Side-chain swaps in a minibinder against ubiquitin-conjugating enzyme E2 G2

Target, ubiquitin-conjugating enzyme E2 G2: MAEYKQLTLNPPEGIVAGPMNEENFFEWEALIMGPEDTCFEFGVFPAILSFPLDYPLSPPKMRFTCEMFHPNIYPDGRVCISILHAPGDDPMGYESSAERWSPVQSVEKILLSVVSMLAEPNDESGANVDASKMWRDDREQFYRIAKQTVQKSLGL

Starting binder, 84 residues: RSKAEIIEILVVNIESIIRYLREGEISRTLGERAKEALEQEIEKYGEDLSPEERKLFERFDRLRDELNELIEAKEREEEAAARR

A model of the two together, with the target as the first chain:
């Protein structure tokens, strides 16, 4: 509830999020607008955040419901970044400097981290192996395919 | 990024919201939140419009009206379903 009020009063640019209904604060929906000057610009990307029963002890899970081509997003839409994993839950071997989940993190921080991930893809996780390899080895092809995926989100 | 480019992006964004809502990809509530966010954003650019910027701004206004109608229609459908 408090995080929803904060997002309503001071929404981050390019982010819309909140609970699906007043009776279930464990399921949120979000829209992430593509960051400026990226291959995701013009895109609008719907996602779902699912909160565990022990939140904020455990982080929520986040999944895009549209097709995404990105190194840190599984082909089925699940987002794989360090802030969504507690210390000791490190399936991808995140760098020690990478920010992890803790109970003082917020939904706003998660969403800002996702926007940062879209703006600056990296090797932090290999959730999408093809996208990760292409980001490293063929950056122009990466941008081309990511842009095609965005065009699908525009109905083109 | 020029003012014309920013307004054009907002036009593209509201077009996407309309399509997602028509296709059932997002809830009516999320559509409402998105509309309000985009309205607040475009307000920042409502002065000293060039002819191109004015055309884009007017297109946004028409799309906002269309989105409002779609949201109201979805709300009526939900109310009718709740009565059954």
């Amino acid at each position: 509830m408090a995080e929803y009020k904060q997002l309503t009063l001071n929404p981050p640019e390019g982010i819309v999020a909140g609970p699906m209904n007043e009776e279930n604060f464990f399921e949120w929906e979000a829209l992430i607008m593509g960051p400026e000057d990226t291959c995701f610009e013009f895109g609008v990307f719907p996602a779902i955040l699912s909160f565990p029963l022990d939140y904020p002890l455990s982080p929520p899970k986040m999944r895009f419901t549209c097709e995404m081509f990105h190194p840190n997003i599984y082909p089925d839409g699940r987002v794989c970044i360090s802030i969504l994993h507690a210390p000791g839950d490190d399936p991808m071997g995140y760098e020690s400097s990478a920010e992890r989940w803790s109970p003082v993190q917020s939904v706003e921080k998660i969403l800002l981290s996702v926007v940062s991930m879209l703006a600056e893809p990296n090797d932090e996780s290999g959730a999408n192996v093809d996208a990760s390899k292409m980001w490293r080895d063929d950056r122009e092809q990466f941008y081309r395919i990511a842009k095609q995926t965005v065009q699908k989100s525009l109905g083109l | 990024r020029s003012k014309a480019e920013i307004i054009e992006i907002l036009v593209v964004n509201i077009e996407s919201i309309i399509r997602y809502l028509r296709e059932g990809e997002i809830s009516r509530t999320l559509g409402e939140r998105a509309k309000e966010a985009l309205e607040q954003e475009i307000e920042k650019y409502g002065e000293d419009l060039s002819p191109e910027e004015r055309k884009l701004f007017e297109r946004f206004d028409r799309l906002r009206d269309e989105l409002n109608e779609l949201i109201e229609a979805k709300e009526r459908e939900e109310e009718a379903a709740a009565r059954r």

The site centred on target strands bearing the nonpolar V16, L31, V44 and P46. Around them lay an acidic target loop containing E36, E41 and F42, and a helix carrying target S153 and L154. Binder helix 1 ran past the loop to that helix, while helix 2 rested on the strands. All structures and binding effects described here were computed rather than measured.

Below, target residues are labelled as such, and all other residues and every swap belong to the binder. Each candidate was made from the best design so far and compared with it.

1. E5H+V12T+N13Q gave a predicted gain. Q13 kept asparagine's contact with target V44 and added a hydrogen bond to the backbone of target F42, plausibly through its longer reach. T12 held target L154 but left F42, while position 5 had no stable contact before or after. No swap could be credited alone, and all three were carried forward.

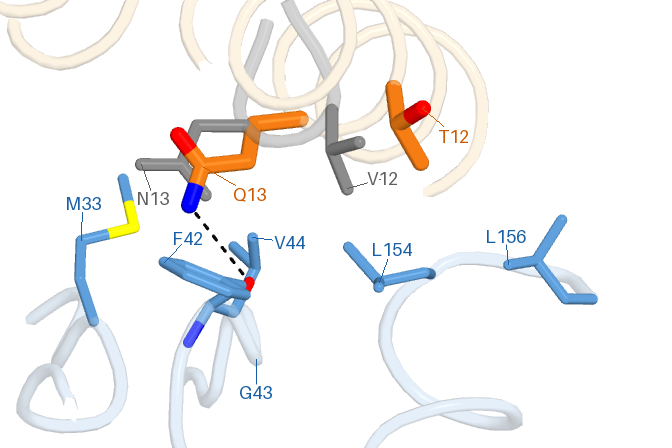
N13Q and V12T are shown near target F42, V44 and L154, with old side chains gray, new ones orange and target residues blue. Throughout, dashed lines are the polar contacts of just the one model drawn; a bond that most other predictions lack is treated as absent in the text.

2. R19A+A34E brought a large predicted loss. R19 had hydrogen-bonded to the backbone of target S153, and A34 had grazed target V16 and L31. The candidate could not be placed reliably, so the missing donor and a charge beside nonpolar residues were only possible causes.

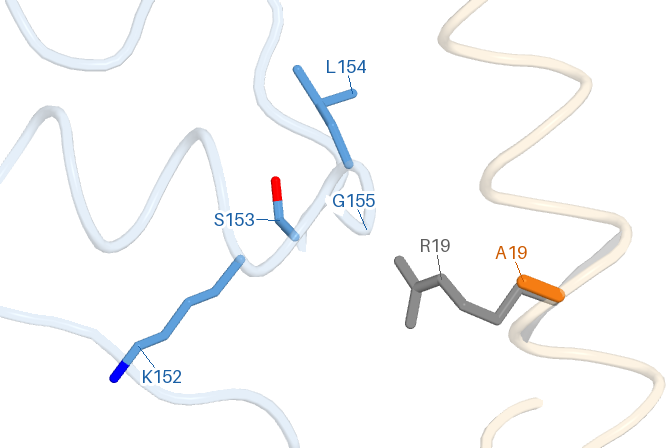
R19A is shown near target S153, L154 and G155, with the candidate laid onto the earlier pose.

3. Y20V+T29F+R33F produced a large predicted loss. Y20 had lain against target V44 and P46 and bonded to the target backbone, whereas valine only brushed target P46. F33 met target T8 and V16 but lacked arginine's hydrogen bonds to target Y4 and P19, and F29 found no lasting partner. Losing the tyrosine seemed the likeliest cost.

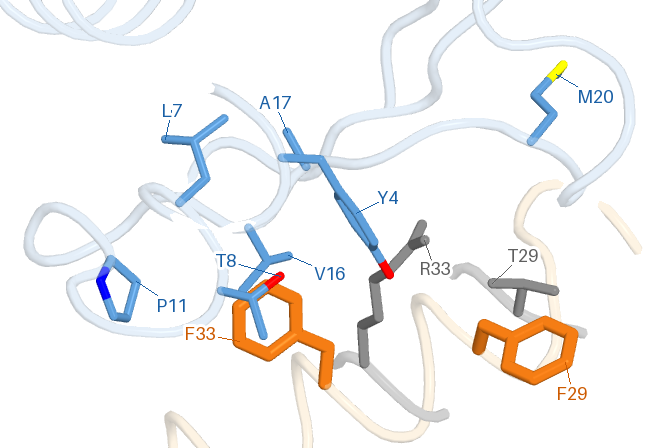
R33F and T29F appear with target Y4, T8, V16 and M20.

4. With I17E+L30E+R33F, the predicted loss was large. L30 had nestled against target V16, E29, A30 and L31, and I17 had skimmed target V44. No dependable pose emerged, but glutamate would probably suit neither nonpolar spot, particularly beside the negative target E29.

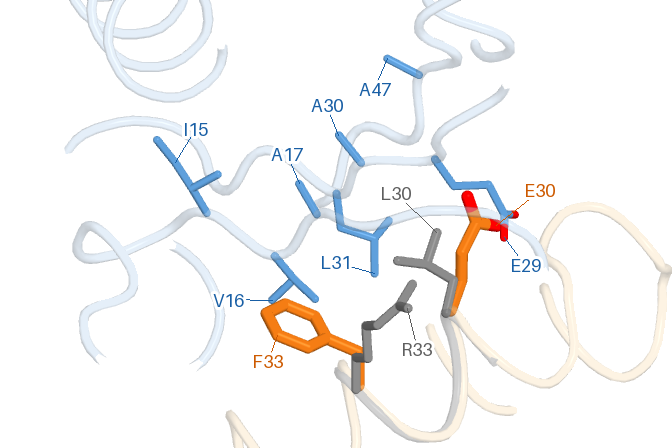
R33F and L30E are overlaid on the earlier pose beside target V16, E29 and L31.

5. Y20D+L30S led to a predicted loss. D20 kept only a faint touch on target S153, and S30 hydrogen-bonded to target E29 while giving up leucine's other contacts. The new bond apparently could not replace the surface that the larger side chains had covered.

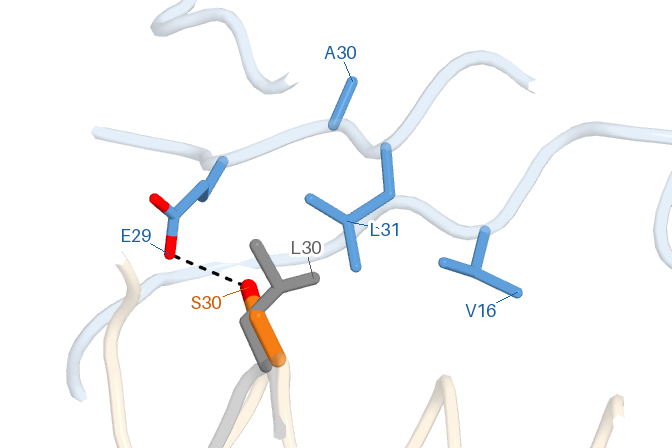
L30S is drawn with target V16, E29, A30 and L31.

6. R19E+Y20H+R33W resulted in a large predicted loss. Each original residue had hydrogen-bonded to the target backbone. Without a trustworthy pose, the effects of their replacements could not be traced.

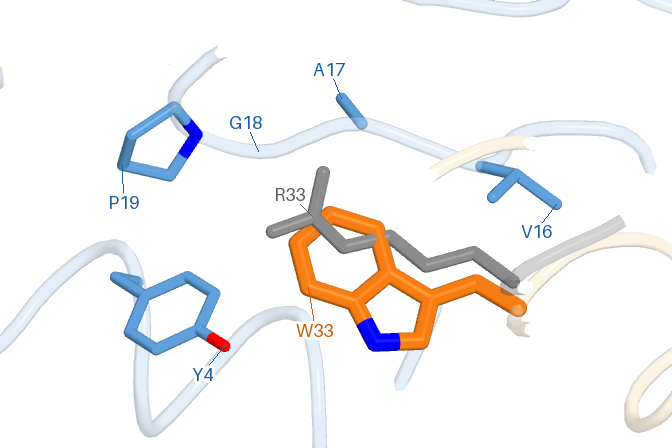
R33W is shown beside target Y4, V16 and P19.

7. For I9E+I26T+L30N, a loss was predicted. E9 still leaned on target F42, and T26 formed a hydrogen bond to target E29, which isoleucine had hardly touched. N30 retained target E29 and L31 but lost V16 and A30, again suggesting that a polar bond was poor compensation for leucine's packing.

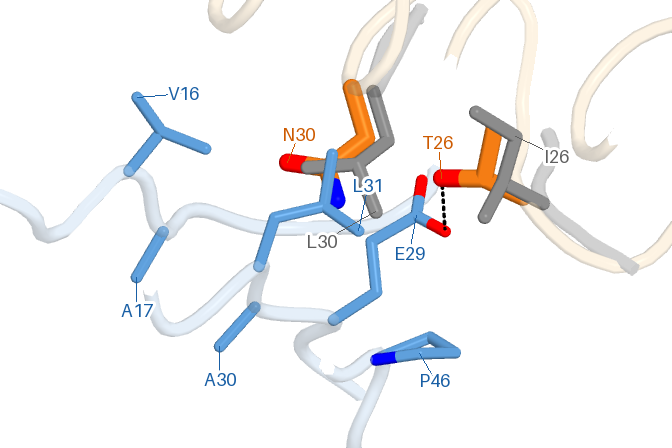
L30N and I26T appear with target E29, L31 and P46.

8. R1S+R33L left predicted binding about unchanged and was not kept. S1 lost the salt bridge to target E41, and L33 stayed against target V16 without arginine's hydrogen bonds. Neither arginine therefore looked essential, which pointed to the accompanying swaps in candidates 3, 4 and 6, although aromatic bulk at position 33 might have had its own cost.

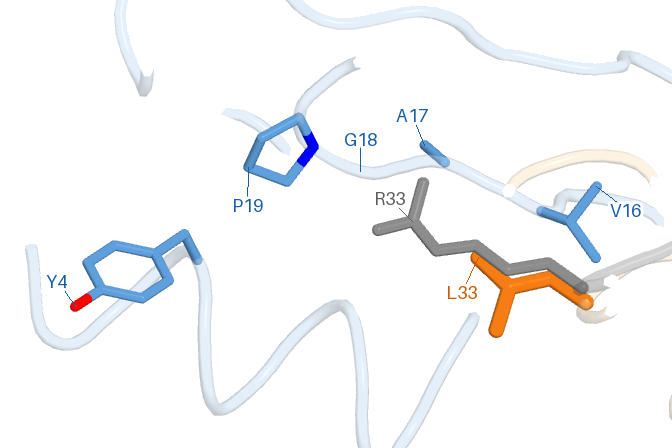
R33L is drawn with target Y4, V16 and P19.

9. R19Q+A34V gave a large predicted loss. V34 sat more fully against target V16 and L31 than alanine had, but L30 lost its contact with target L31. Q19 no longer reached target S153 or G155. Either crowding on the strands or the lost backbone bond could have been responsible.

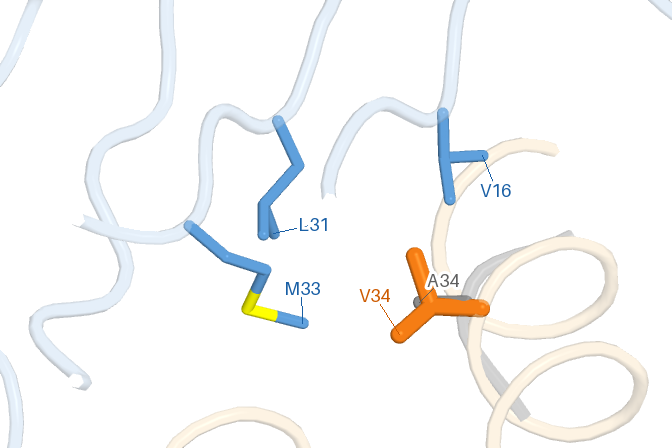
A34V is shown with target V16, L31 and M33.

10. S16I+L30Q came out as a large predicted loss. I16 added contact with target V44 but could not make serine's bond to the backbone of target S153. Q30 bonded to the backbone of target V16 and left A30. Extra bulk at position 16 or a polar amide in leucine's place may have outweighed these additions.

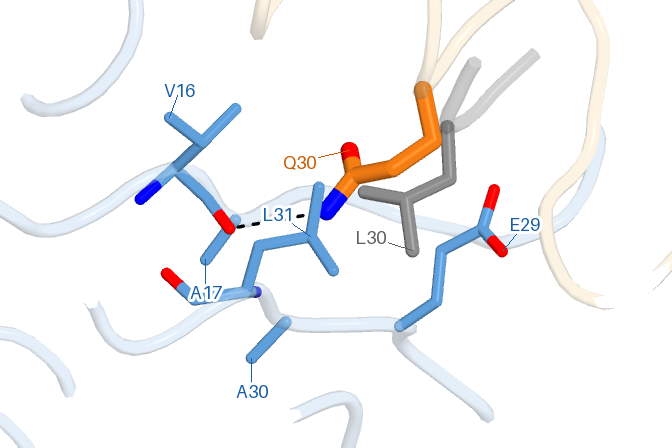
L30Q appears among target V16, E29, A30 and L31.

11. For R19G+Y20E+I26Y, the prediction was a large loss. Y26 settled onto target L31 and P46, which isoleucine had only grazed, but positions 19 and 20 both disengaged. The new ring apparently could not make up for them, and glycine may also have loosened the helix.

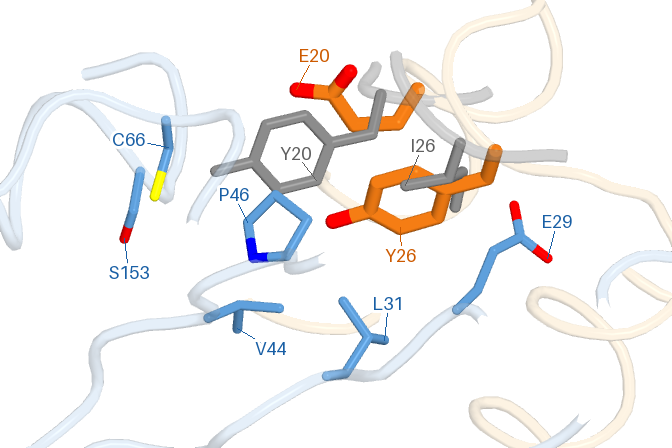
Y20E and I26Y are drawn with target L31, V44, P46 and S153.

12. R1E+R19V+L38I made little predicted difference and was not kept. E1 traded a salt bridge for a position near the like charges of target D37 and E41, and V19 lost arginine's backbone bond. Meanwhile, I38 pressed closer to target M33, H5 engaged target E41 and F42, and E8 met target F42. These contacts may have compensated; in any case, replacing R19 did not always bring a predicted loss.

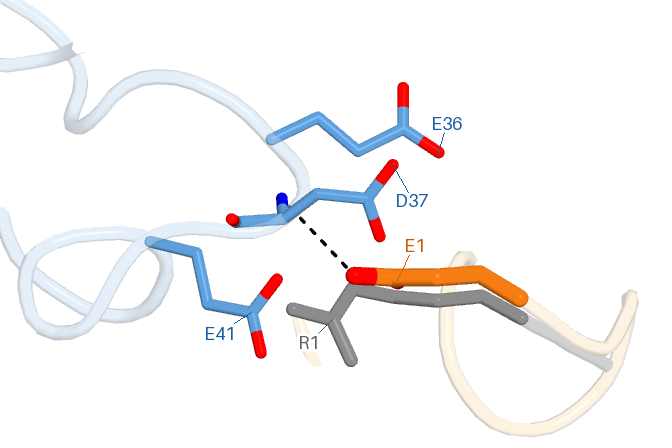
R1E is shown near target E36, D37 and E41, with the old binder laid onto the new pose.

13. E15R+A37N yielded a predicted gain. Position 15 had no persistent contact either way. A37 had brushed only target V16, whereas N37 also lightly touched target P12, G14, I15 and M33. Elsewhere, H5 engaged target E41 and F42 and I9 met target E41, while Q13 and S16 lost backbone bonds to target F42 and S153, respectively. These mixed shifts did not clearly explain the result. Both swaps were carried forward.

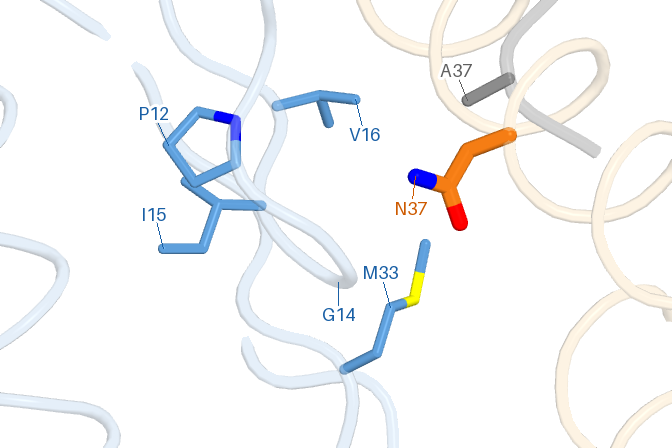
A37N appears with target P12, G14, I15, V16 and M33.

14. I9V+R19V caused a large predicted loss. The shorter V9 kept target F42 but lost E41, and V19 gave up arginine's bonds to the backbone of target S153 and L154. H5 also disengaged. Because candidate 12 had tolerated R19V, its cost may have depended on the surrounding sequence, or I9V may have done the damage.

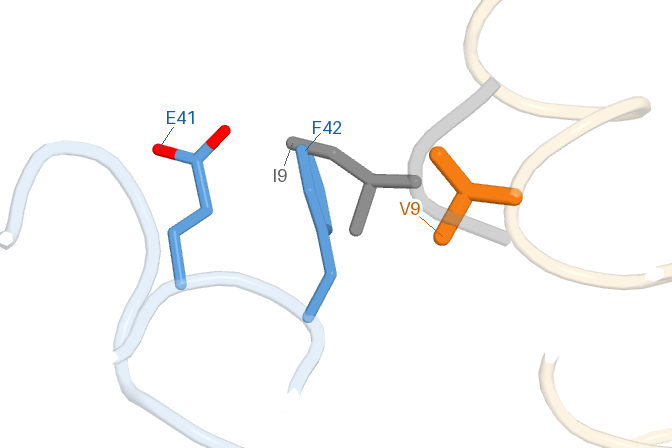
I9V is drawn beside target E41 and F42.

15. I6K+E23R produced essentially no predicted change and was not kept. K6 turned a marginal contact with target E36 into a salt bridge, position 23 remained unengaged, and E25 lost target P46 and T65. Salt bridges at an interface edge often add little, since water already stabilizes both charges.

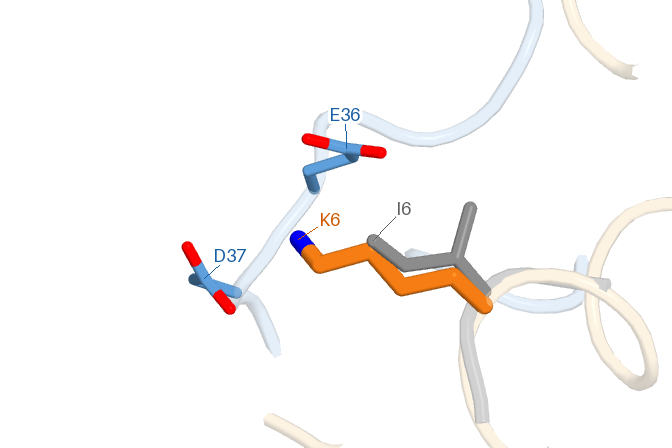
I6K is shown with target E36 and D37.

16. L30I+E47D brought a predicted loss. I30 kept leucine's partners except target A30, and contacts along helix 1 shifted. Position 47 had no stable target contact in either form, so the likelier cause was isoleucine's shape, which branches closer to the backbone.

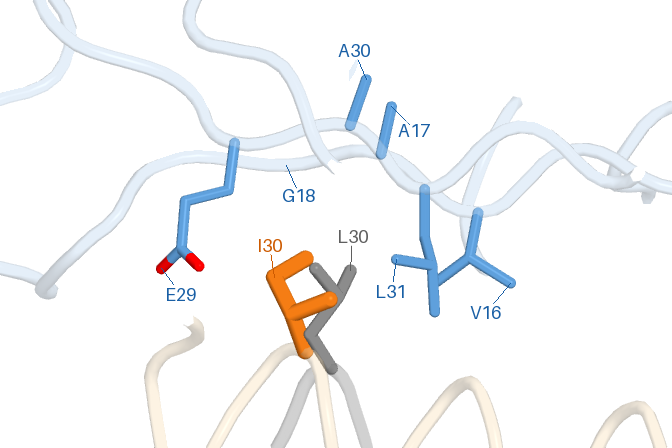
L30I appears with target V16, A17, E29, A30 and L31.

17. With E8L+S16A+L30I, a large loss was predicted. I30 again missed target A30, and L8 lost glutamate's light touch on target F42. A16 kept target V44 and added L154. The contacts did not explain why this candidate fared worse than the previous one.

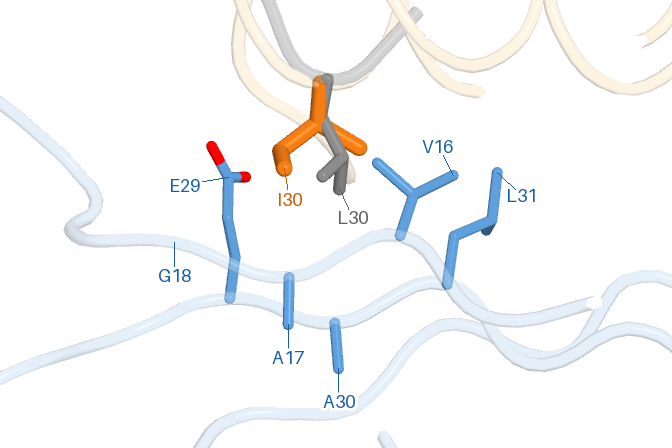
L30I is drawn against target V16, E29, A30 and L31.

The best design overall was candidate 13, which carried E5H+V12T+N13Q+E15R+A37N. It showed a large predicted gain over the start, and its interface was modelled with confidence.

Final binder: RSKAHIIEILVTQIRSIIRYLREGEISRTLGERAKENLEQEIEKYGEDLSPEERKLFERFDRLRDELNELIEAKEREEEAAARR

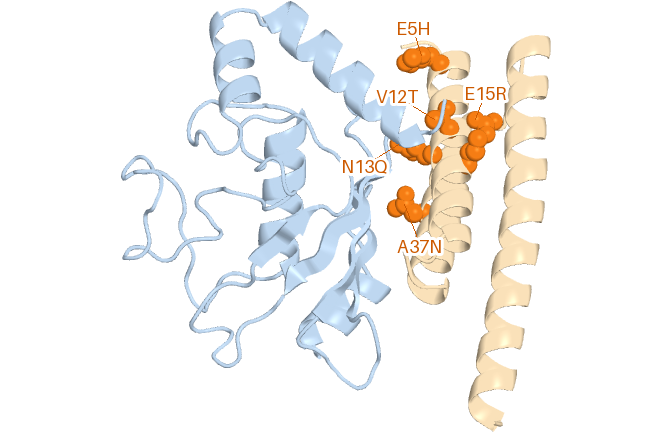
The whole final complex is shown with the target pale blue, the binder pale orange and side chains that differ from the start as orange spheres.

Against this target, the predictions favored leucine at position 30, spread over target V16, A17 and E29 to L31, and tyrosine at 20, whose ring covered target L31, V44 and P46 while its hydroxyl could bond to the backbone. Every candidate replacing either showed a predicted loss, though always alongside other swaps. Arginine at 19, a long donor reaching the backbone of target S153 and L154, was also favored, with one neutral exception.

Along helix 1, the preferred arrangement put H5, I9 and T12 around target F42, glutamine at 13 within reach of the loop backbone, and a small serine at 16 against target V44. R15 and N37 were favored as a pair, for unclear reasons. Positions 1, 6 and 23 appeared tolerant, and position 33 accepted leucine.

The predictions argued against polar or differently branched residues at 30, smaller or acidic ones at 20 and, less certainly, anything larger than alanine at 34. They favored preserving the nonpolar fit on the strands over trading it for new hydrogen bonds.